Antibody Fv variants against UPF0102 protein Hhal_2103

The target is UPF0102 protein Hhal_2103 from Gammaproteobacteria: MMAPQTTRNDPRQRGQEAEERARAYLEGQGLQTLARNFRTRRGEIDLIMADGGVTVFVEVRRRSHPGYGGATASVDRRKRQRLSRAASAWLARHPGWARFDVVATDGHEVHWVRDAFREES

The starting Fv, with its heavy (HC) and light (LC) chains each numbered sequentially: VH: QVQLQQSGPRLVRPSQTLSLTCAISGDSITGENQGWSWIRQSPSRGLEWLGRTFNGPEWGNDYAVSVKSRITVNPDTSRNQFTLQLNSVTPEDTALYYCARIKRRSPFFRGSYFDYWGQGTLVTVSS VL: QSALTQPASVSGSPGQSITISCTGTSSDIRIYGYVNWYQQHPDKAPKVLLYEVSKRPSGVSSRFSGSKSGNTASLTISGLQAEDQADYHCSSLDRNDRWVFGGGTKLTVL

Backbone model:
Amino acid sequence: MMAPQTTRNDPRQRGQEAEERARAYLEGQGLQTLARNFRTRRGEIDLIMADGGVTVFVEVRRRSHPGYGGATASVDRRKRQRLSRAASAWLARHPGWARFDVVATDGHEVHWVRDAFREES
Amino acid sequence: QVQLQQSGPRLVRPSQTLSLTCAISGDSITGENQGWSWIRQSPSRGLEWLGRTFNGPEWGNDYAVSVKSRITVNPDTSRNQFTLQLNSVTPEDTALYYCARIKRRSPFFRGSYFDYWGQGTLVTVSS
Amino acid sequence: QSALTQPASVSGSPGQSITISCTGTSSDIRIYGYVNWYQQHPDKAPKVLLYEVSKRPSGVSSRFSGSKSGNTASLTISGLQAEDQADYHCSSLDRNDRWVFGGGTKLTVL
Repeated sequence: MMAPQTTRNDPRQRGQEAEERARAYLEGQGLQTLARNFRTRRGEIDLIMADGGVTVFVEVRRRSHPGYGGATASVDRRKRQRLSRAASAWLARHPGWARFDVVATDGHEVHWVRDAFREES
Repeated sequence: QVQLQQSGPRLVRPSQTLSLTCAISGDSITGENQGWSWIRQSPSRGLEWLGRTFNGPEWGNDYAVSVKSRITVNPDTSRNQFTLQLNSVTPEDTALYYCARIKRRSPFFRGSYFDYWGQGTLVTVSS
Repeated sequence: QSALTQPASVSGSPGQSITISCTGTSSDIRIYGYVNWYQQHPDKAPKVLLYEVSKRPSGVSSRFSGSKSGNTASLTISGLQAEDQADYHCSSLDRNDRWVFGGGTKLTVL
């Protein structure tokens, strides 16, 4: 029996497709997936990956308009603070060295910004 | 008090492998937010970071591009120490070698510094 | 060639303030926010003075302060003392988050 089909216009479906594209791209670059959609009361992380010994917290950004990566790769301070709080919750149970990356994709191109920002308190 | 004690030979012939050991007391090599590094110093190049080992999802390594093809830094958790191996040395590898602890205020790499250093080992590479 | 440029030497008299610069020489050097400073006396290992441009580890005198503007970081030593005579090294990260050091600055206290 086949699972129900989701439509391409569903915002959740497009978000899930963007996250899977980012995850697959990063695994193709040698990273290993540790977790997806890690949530806490204070924040959520789209992907948590291992880059060898480093834990990588990944923010995935979806674009509907191709042609520029800088501003779409940018993560505002409030979002960085929420990401940092969720990252701290993960690291309390999984200690280790860590960084934050951003992946932006429009469904065709992947724009990976390594070490995109530092943690926010 | 954290102390890093270095040991290893001080004279190495060209083409051979330079091997040094850094023993750690007052801290554990598996400590959180710690990394373990080798740095060398020469009159012509100044201080030069060579590489590190660190604990995480698995043991990780990072090496300077200039030596990446020749260097290995290994932890030895049973002896609470870490080692440097630098293969195929030349006289250009003559330097004062230091081990150092990488201190982090948080698990994130950026914002780290070398807070404890070994005593230094002058290694001469000559025939 | 060093990716971080420091003056080879600086000098000052007791009680004066001096400043040592550290400038990134290429776009691959990310000195924004991650510059560290180390003091090294003769025949001794380096000792950290500042990290993240201006933060002092416990036990470091407030006479040592740091700042940055653009691609240049600065170490300022106020109230210069004889024991400040040493070599000073800046460090930062390259684009792959590997440490790089400046060439070092010899400070002479007159």

All structures and effects here are computed rather than measured, each effect reflecting how a predicted interface is rated.

Round 1. What happens when HC Gly35, in CDR-H1, is changed to Phe? Result: The change is computed to be unfavorable, so the starting design remains the parent sequence, the best so far. HC Gly35 only grazes target Trp97, and with Phe there the Fv cannot be placed on the target with confidence. A large ring probably has too little room at this site.

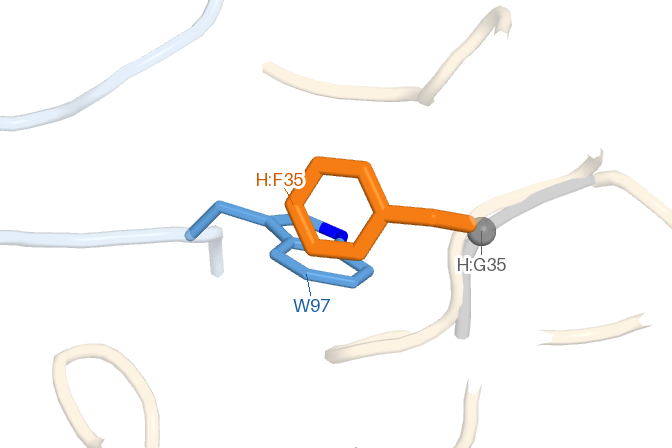
HC Gly35 to Phe, overlaid on the parent's pose near target Trp97, with the old residue gray, the new one orange and the target blue. Dashes in these pictures mark polar contacts in a single prediction; only those that persist from model to model count as bonds in the text.

Round 2. How does HC Ile102 to Arg, in CDR-H3, fare? Result: Arg is computed to be unfavorable and is not kept. The hydrophobic Ile rests against target Trp97, whereas the variant has no reliable predicted arrangement. HC Arg52 and HC Arg104 already lie against the same Trp, so another long, positive side chain may bring both crowding and charge repulsion.

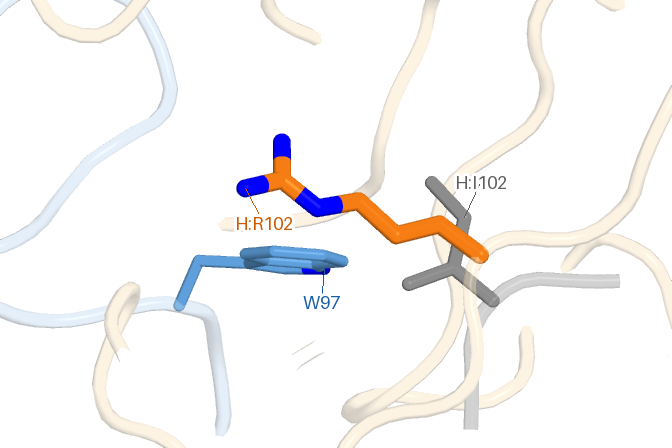
HC Ile102 to Arg, shown with target Trp97.

Round 3. In CDR-H2, what would you expect from HC Gly60 to Asn? Result: This change is computed to be unfavorable, and Gly stays. It sits at the edge of contact with target Gly53, and the modelled complex becomes uncertain with Asn. Glycine permits tight turns and close approaches between backbones, either of which a side chain might disturb.

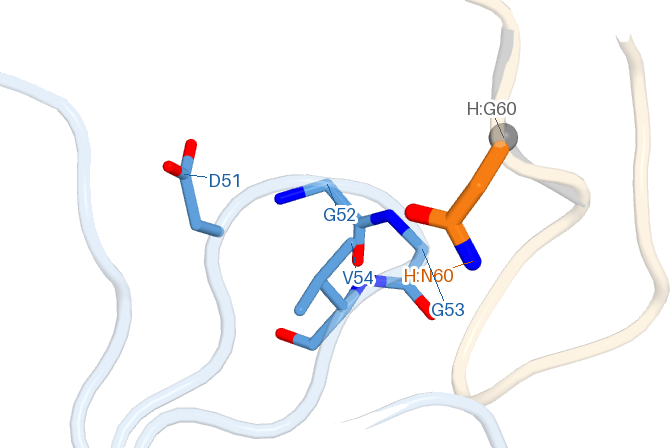
HC Gly60 to Asn, overlaid on the parent's pose beside target Asp51, Gly52, Gly53 and Val54.

Round 4. What does an aromatic ring do in CDR-H3, with HC Arg104 to Trp? Result: It is computed to be strongly unfavorable, and the parent sequence stands. HC Arg104 lies against target Trp97, while the variant finds no dependable placement. Arginine can lay its flexible chain and flat, charged tip along an indole ring. A rigid, neutral Trp presumably cannot reproduce that fit here.

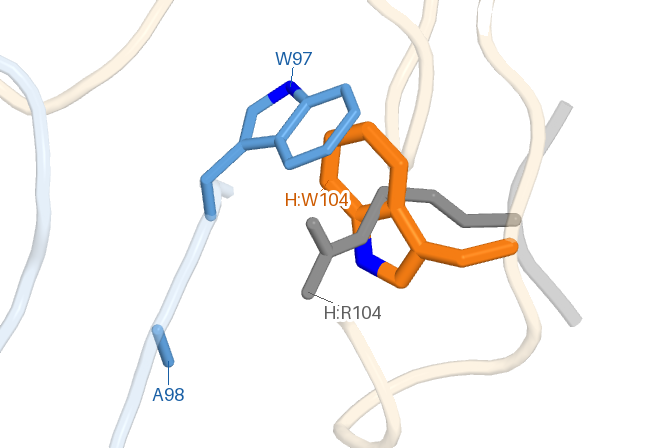
HC Arg104 to Trp, overlaid on the parent's pose with target Trp97 and Ala98.

Round 5. Further along CDR-H3, what follows from HC Pro107 to Arg? Result: The effect is computed to be unfavorable, so Pro is retained. It touches Leu91 on a target helix, and its backbone hydrogen-bonds to the backbone of target Ala98. The Arg variant is modelled too uncertainly for its contacts to be read. Proline's ring may hold the loop in the shape that this backbone pairing requires.

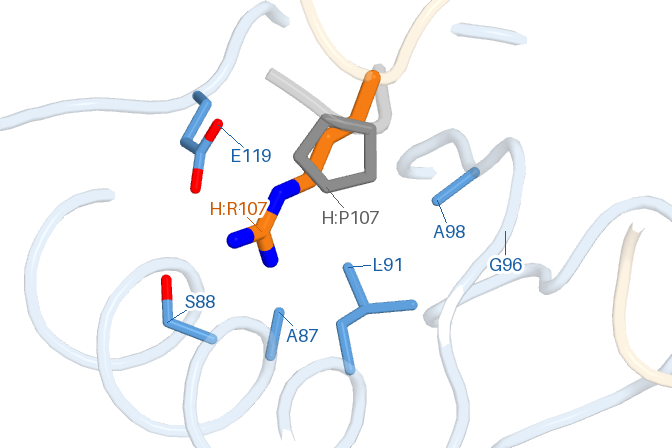
HC Pro107 to Arg, among target residues including Ala87, Leu91 and Ala98.

Round 6. Does HC Pro57 to Ser, in CDR-H2, help or hurt? Result: Ser is computed to be unfavorable and is set aside. Pro nestles against target Ala50 and Gly53, and without it no clear docking emerges. These small residues offer a largely nonpolar surface, which likely suits a compact ring better than a hydroxyl on a more mobile backbone.

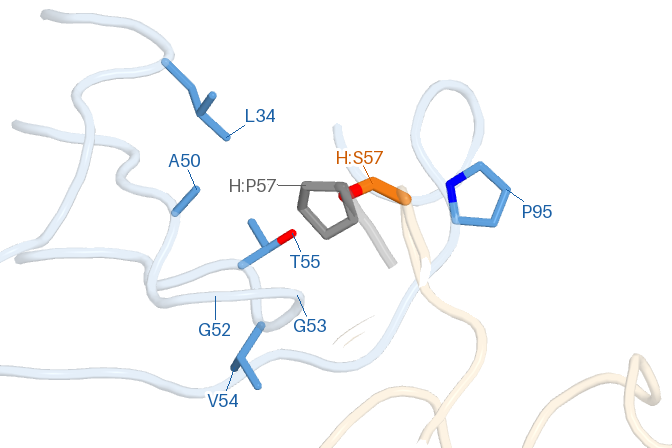
HC Pro57 to Ser, with target residues including Leu34, Ala50, Gly53 and Val54.

Round 7. And what of HC Arg52 to Tyr, in the same loop? Result: The change is computed to be strongly unfavorable, leaving the parent sequence as it is. HC Arg52 presses against target Trp97, but the Tyr variant yields no trustworthy complex. As in round 4, an aromatic ring does not stand in for arginine, which suggests that reach or positive charge matters at this position.

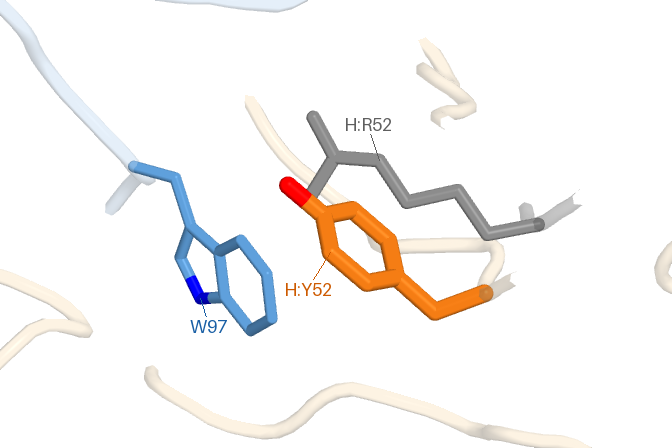
HC Arg52 to Tyr, next to target Trp97.

Round 8. What comes of trading an amide for a hydrocarbon of similar size, HC Asn55 to Leu in CDR-H2? Result: Leu is computed to be favorable and enters the parent sequence. Both the old and the new residue make only glancing contact with target Gly96 and Trp97, so the contacts do not explain the gain.

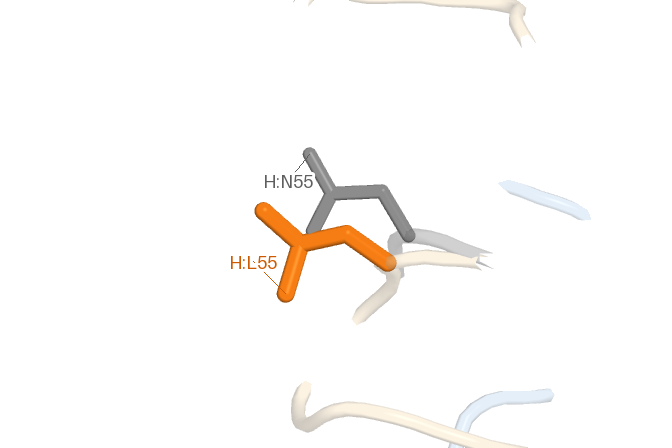
HC Asn55 to Leu, with no target residue near enough to be drawn.

Round 9. How does an acid behave in CDR-H3, with HC Ile102 to Glu? Result: This is computed to be favorable, and it is carried forward along with HC Leu55. Glu only brushes target Trp97 where Ile lay against it, but HC Arg52 regains the contact with that ring that it has in the starting design. One reading is that a negative charge steadies the nearby HC arginines, which would also fit the unfavorable Arg of round 2.

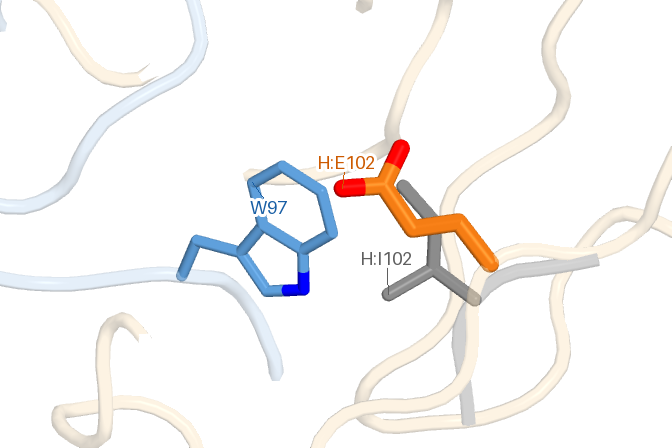
HC Ile102 to Glu, shown with target Trp97.

Round 10. What is the effect of HC Phe54 to Asn, in CDR-H2? Result: Asn is computed to be strongly unfavorable and is dropped. The Phe ring spans target Gly53, Val54 and Trp97, joining two separate stretches of the target chain. With Asn, the position of the Fv is uncertain. A short, polar amide probably cannot cover this nonpolar patch.

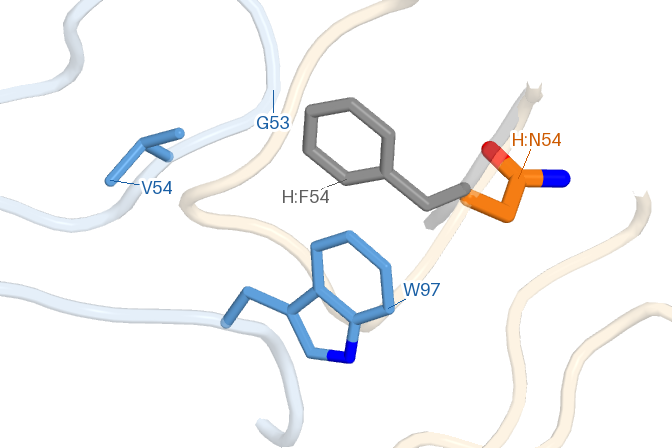
HC Phe54 to Asn, overlaid on the parent's pose with target Gly53, Val54 and Trp97.

Round 11. How does the same exchange play out in CDR-H3, as HC Phe108 to Asn? Result: It is computed to be strongly unfavorable, so Phe remains. The ring sits among target Phe57, Ala87, Leu91, Ala98, Phe100 and Glu119, whereas Asn merely skims Ala98 and Arg118. HC Arg52 also loses its contact with target Trp97, and LC Tyr34 its hydrogen bond to target Arg118. Vacating a mostly hydrophobic pocket appears to unsettle the wider interface.

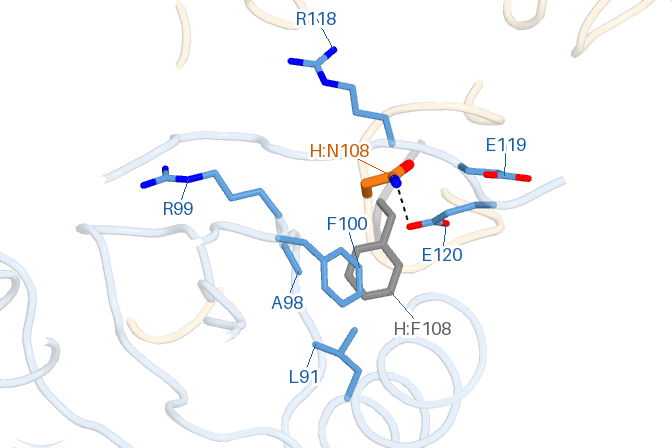
HC Phe108 to Asn, with target residues including Leu91, Ala98, Phe100 and Arg118.

Round 12. What would a small, branched side chain do in CDR-H3, with HC Pro107 to Thr? Result: The change is computed to be strongly unfavorable and is not adopted. Thr still meets target Leu91, but the backbone hydrogen bond to target Ala98 is gone. HC Glu32 comes away from target Pro95, and HC Arg104 from target Trp97. A new hydrogen bond from HC Asn33 to the target Gly96 backbone and a contact between HC Phe108 and target Ser84 do not make up for this. Together with round 5, it suggests that proline matters for the backbone shape it imposes.

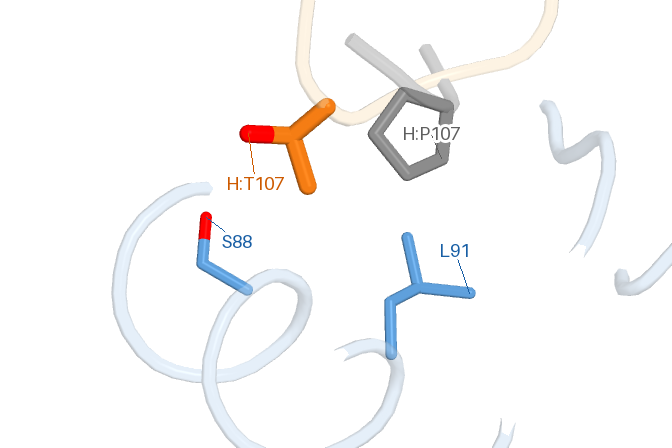
HC Pro107 to Thr near target Ser88 and Leu91, with the parent overlaid on the variant's pose.

Round 13. Back in CDR-H2, what do you predict for HC Phe54 to Leu? Result: Leu is computed to be strongly unfavorable, and the parent sequence keeps Phe. The ring's contacts with target Gly53, Val54 and Trp97 give way to a complex that cannot be modelled with confidence. Since both Leu and Asn fall far short, hydrophobicity alone seems insufficient, and the breadth and flatness of the ring probably count.

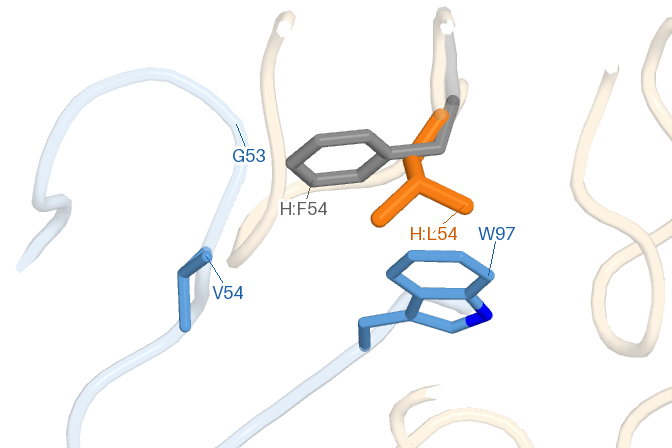
HC Phe54 to Leu, overlaid on the parent's pose with target Gly53, Val54 and Trp97.

Round 14. What does one added methyl group do, in HC Gly60 to Ala? Result: It is computed to be strongly unfavorable, and Gly is kept. Ala lightly touches target Gly52 as well as Gly53, but HC Pro57 loses target Ala50 and Val54, and HC Arg52 loses target Trp97. In exchange, HC Arg104 hydrogen-bonds to the target Gly96 backbone and HC Phe109 meets target Trp97. With Asn also unfavorable, the likely lesson is that CDR-H2 needs glycine here to present its other residues.

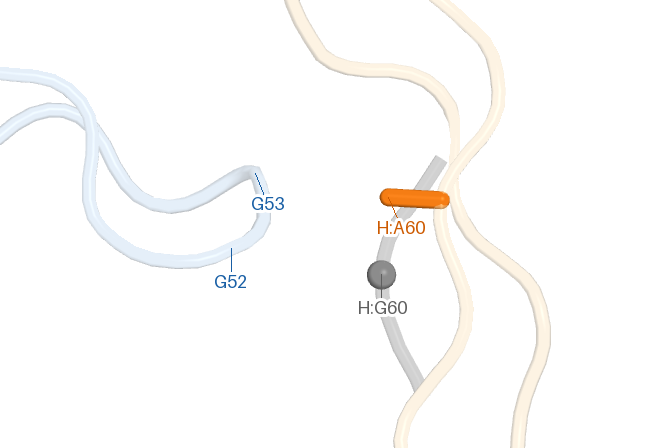
HC Gly60 to Ala, beside target Gly52 and Gly53.

Round 15. How does CDR-H3 respond to HC Phe108 to Pro? Result: The variant is computed to be strongly unfavorable and goes no further. Pro reaches target Ser84 and Phe100 but gives up the rest of the pocket, including Phe57 and Leu91. Its neighbor HC Pro107 also loses the backbone hydrogen bond to target Ala98. Like Asn, Pro is probably too small for the site, and it may bend the loop as well.

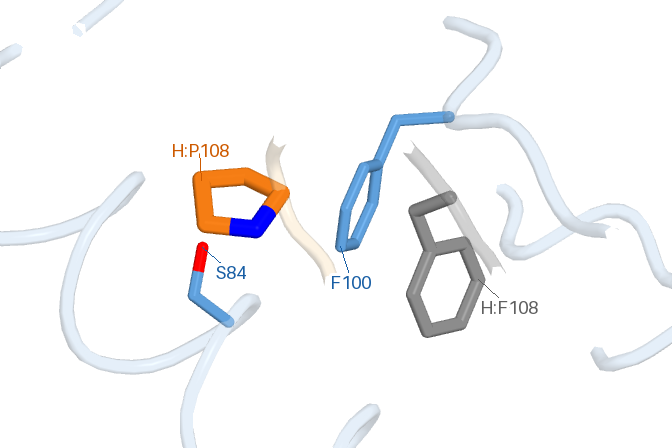
HC Phe108 to Pro near target Ser84 and Phe100, with the parent overlaid on the variant's pose.

Round 16. In CDR-H1, which way does HC Gly35 to Val go? Result: Val is computed to be strongly unfavorable, so the parent sequence is unchanged. It makes fuller contact with target Trp97 than Gly does, but the Fv shifts on the target. HC Arg104 gains packing and a hydrogen bond at target Gly96, while HC Arg52 leaves target Trp97. HC Phe108 picks up target Arg99 but loses Ala87 and Leu91. As with Phe in round 1, added bulk seems to cost more in overall fit than it returns locally.

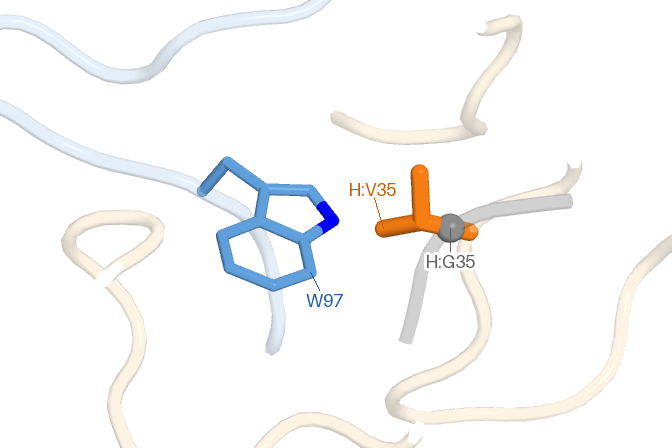
HC Gly35 to Val, next to target Trp97.

Round 17. What happens in CDR-L1 with LC Ile31 to Tyr? Result: The change is computed to be favorable and joins the parent sequence. Ile has no consistent contact with the target, whereas Tyr forms a backbone hydrogen bond with target Arg118. LC Tyr32 gains a hydrogen bond to target Asp115, HC Pro107 reaches target Trp97, and HC Phe108 trades target Ala87 for Arg99. The bond from LC Tyr34 to target Arg118 is lost. The benefit may come from reseating CDR-L1 against this polar target loop, more than from the new ring touching the target.

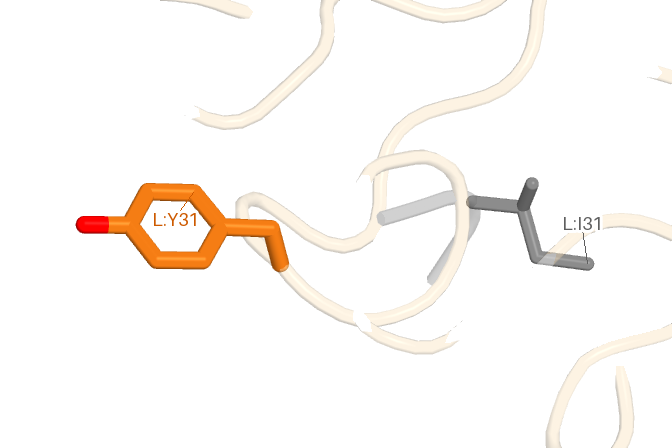
LC Ile31 to Tyr, with the parent overlaid on the variant's pose and no target residue near enough to be drawn.

The best design in the series combines HC Asn55 to Leu, HC Ile102 to Glu and LC Ile31 to Tyr. It is computed to be far more favorable than the start, and its interface is predicted with confidence.

Its sequence: VH: QVQLQQSGPRLVRPSQTLSLTCAISGDSITGENQGWSWIRQSPSRGLEWLGRTFLGPEWGNDYAVSVKSRITVNPDTSRNQFTLQLNSVTPEDTALYYCAREKRRSPFFRGSYFDYWGQGTLVTVSS VL: QSALTQPASVSGSPGQSITISCTGTSSDIRYYGYVNWYQQHPDKAPKVLLYEVSKRPSGVSSRFSGSKSGNTASLTISGLQAEDQADYHCSSLDRNDRWVFGGGTKLTVL

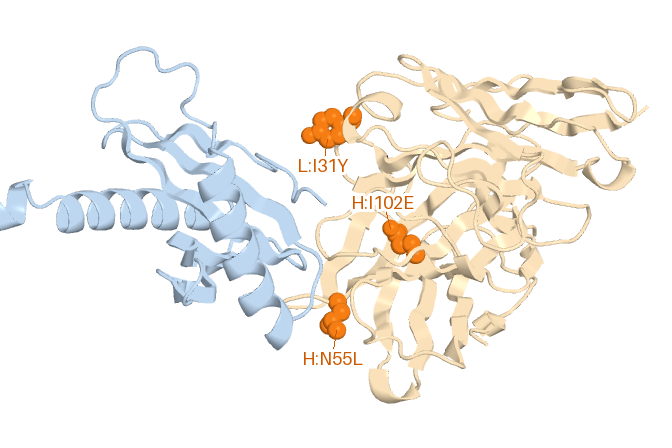
The whole final complex, with the target pale blue, the Fv pale orange and the side chains that differ from the start as orange spheres.

What, then, does this target want from a binder? The predictions favor an interface built around target Trp97. HC Arg52, Phe54, Glu102, Arg104 and Pro107 surround it, and HC Asn33 adds a backbone hydrogen bond. Arginine is preferred to the aromatics tried at HC 52 and 104, and an acid to either Ile or Arg at HC 102.

They also favor rings on the nonpolar surfaces nearby. HC Phe108 fills the pocket lined by target Phe57, Leu91, Ala98 and Phe100, while HC Pro107 pairs with the backbone of target Ala98. HC Phe54 and Pro57 cover the patch around target Gly53 and Val54. At the polar edge, HC Arg110 forms a salt bridge with target Asp115, and LC Tyr31 and Tyr32 supply hydrogen bonds to the loop bearing target Asp115 and Arg118. Leu is preferred to Asn at HC 55, for no reason evident in the contacts.

The predictions disfavor adding side chains at HC Gly35 or Gly60, replacing HC Pro57 or Pro107, and shrinking HC Phe54 or Phe108. A change that adds a contact locally can still lower the predicted binding if it displaces these residues from their places on the target.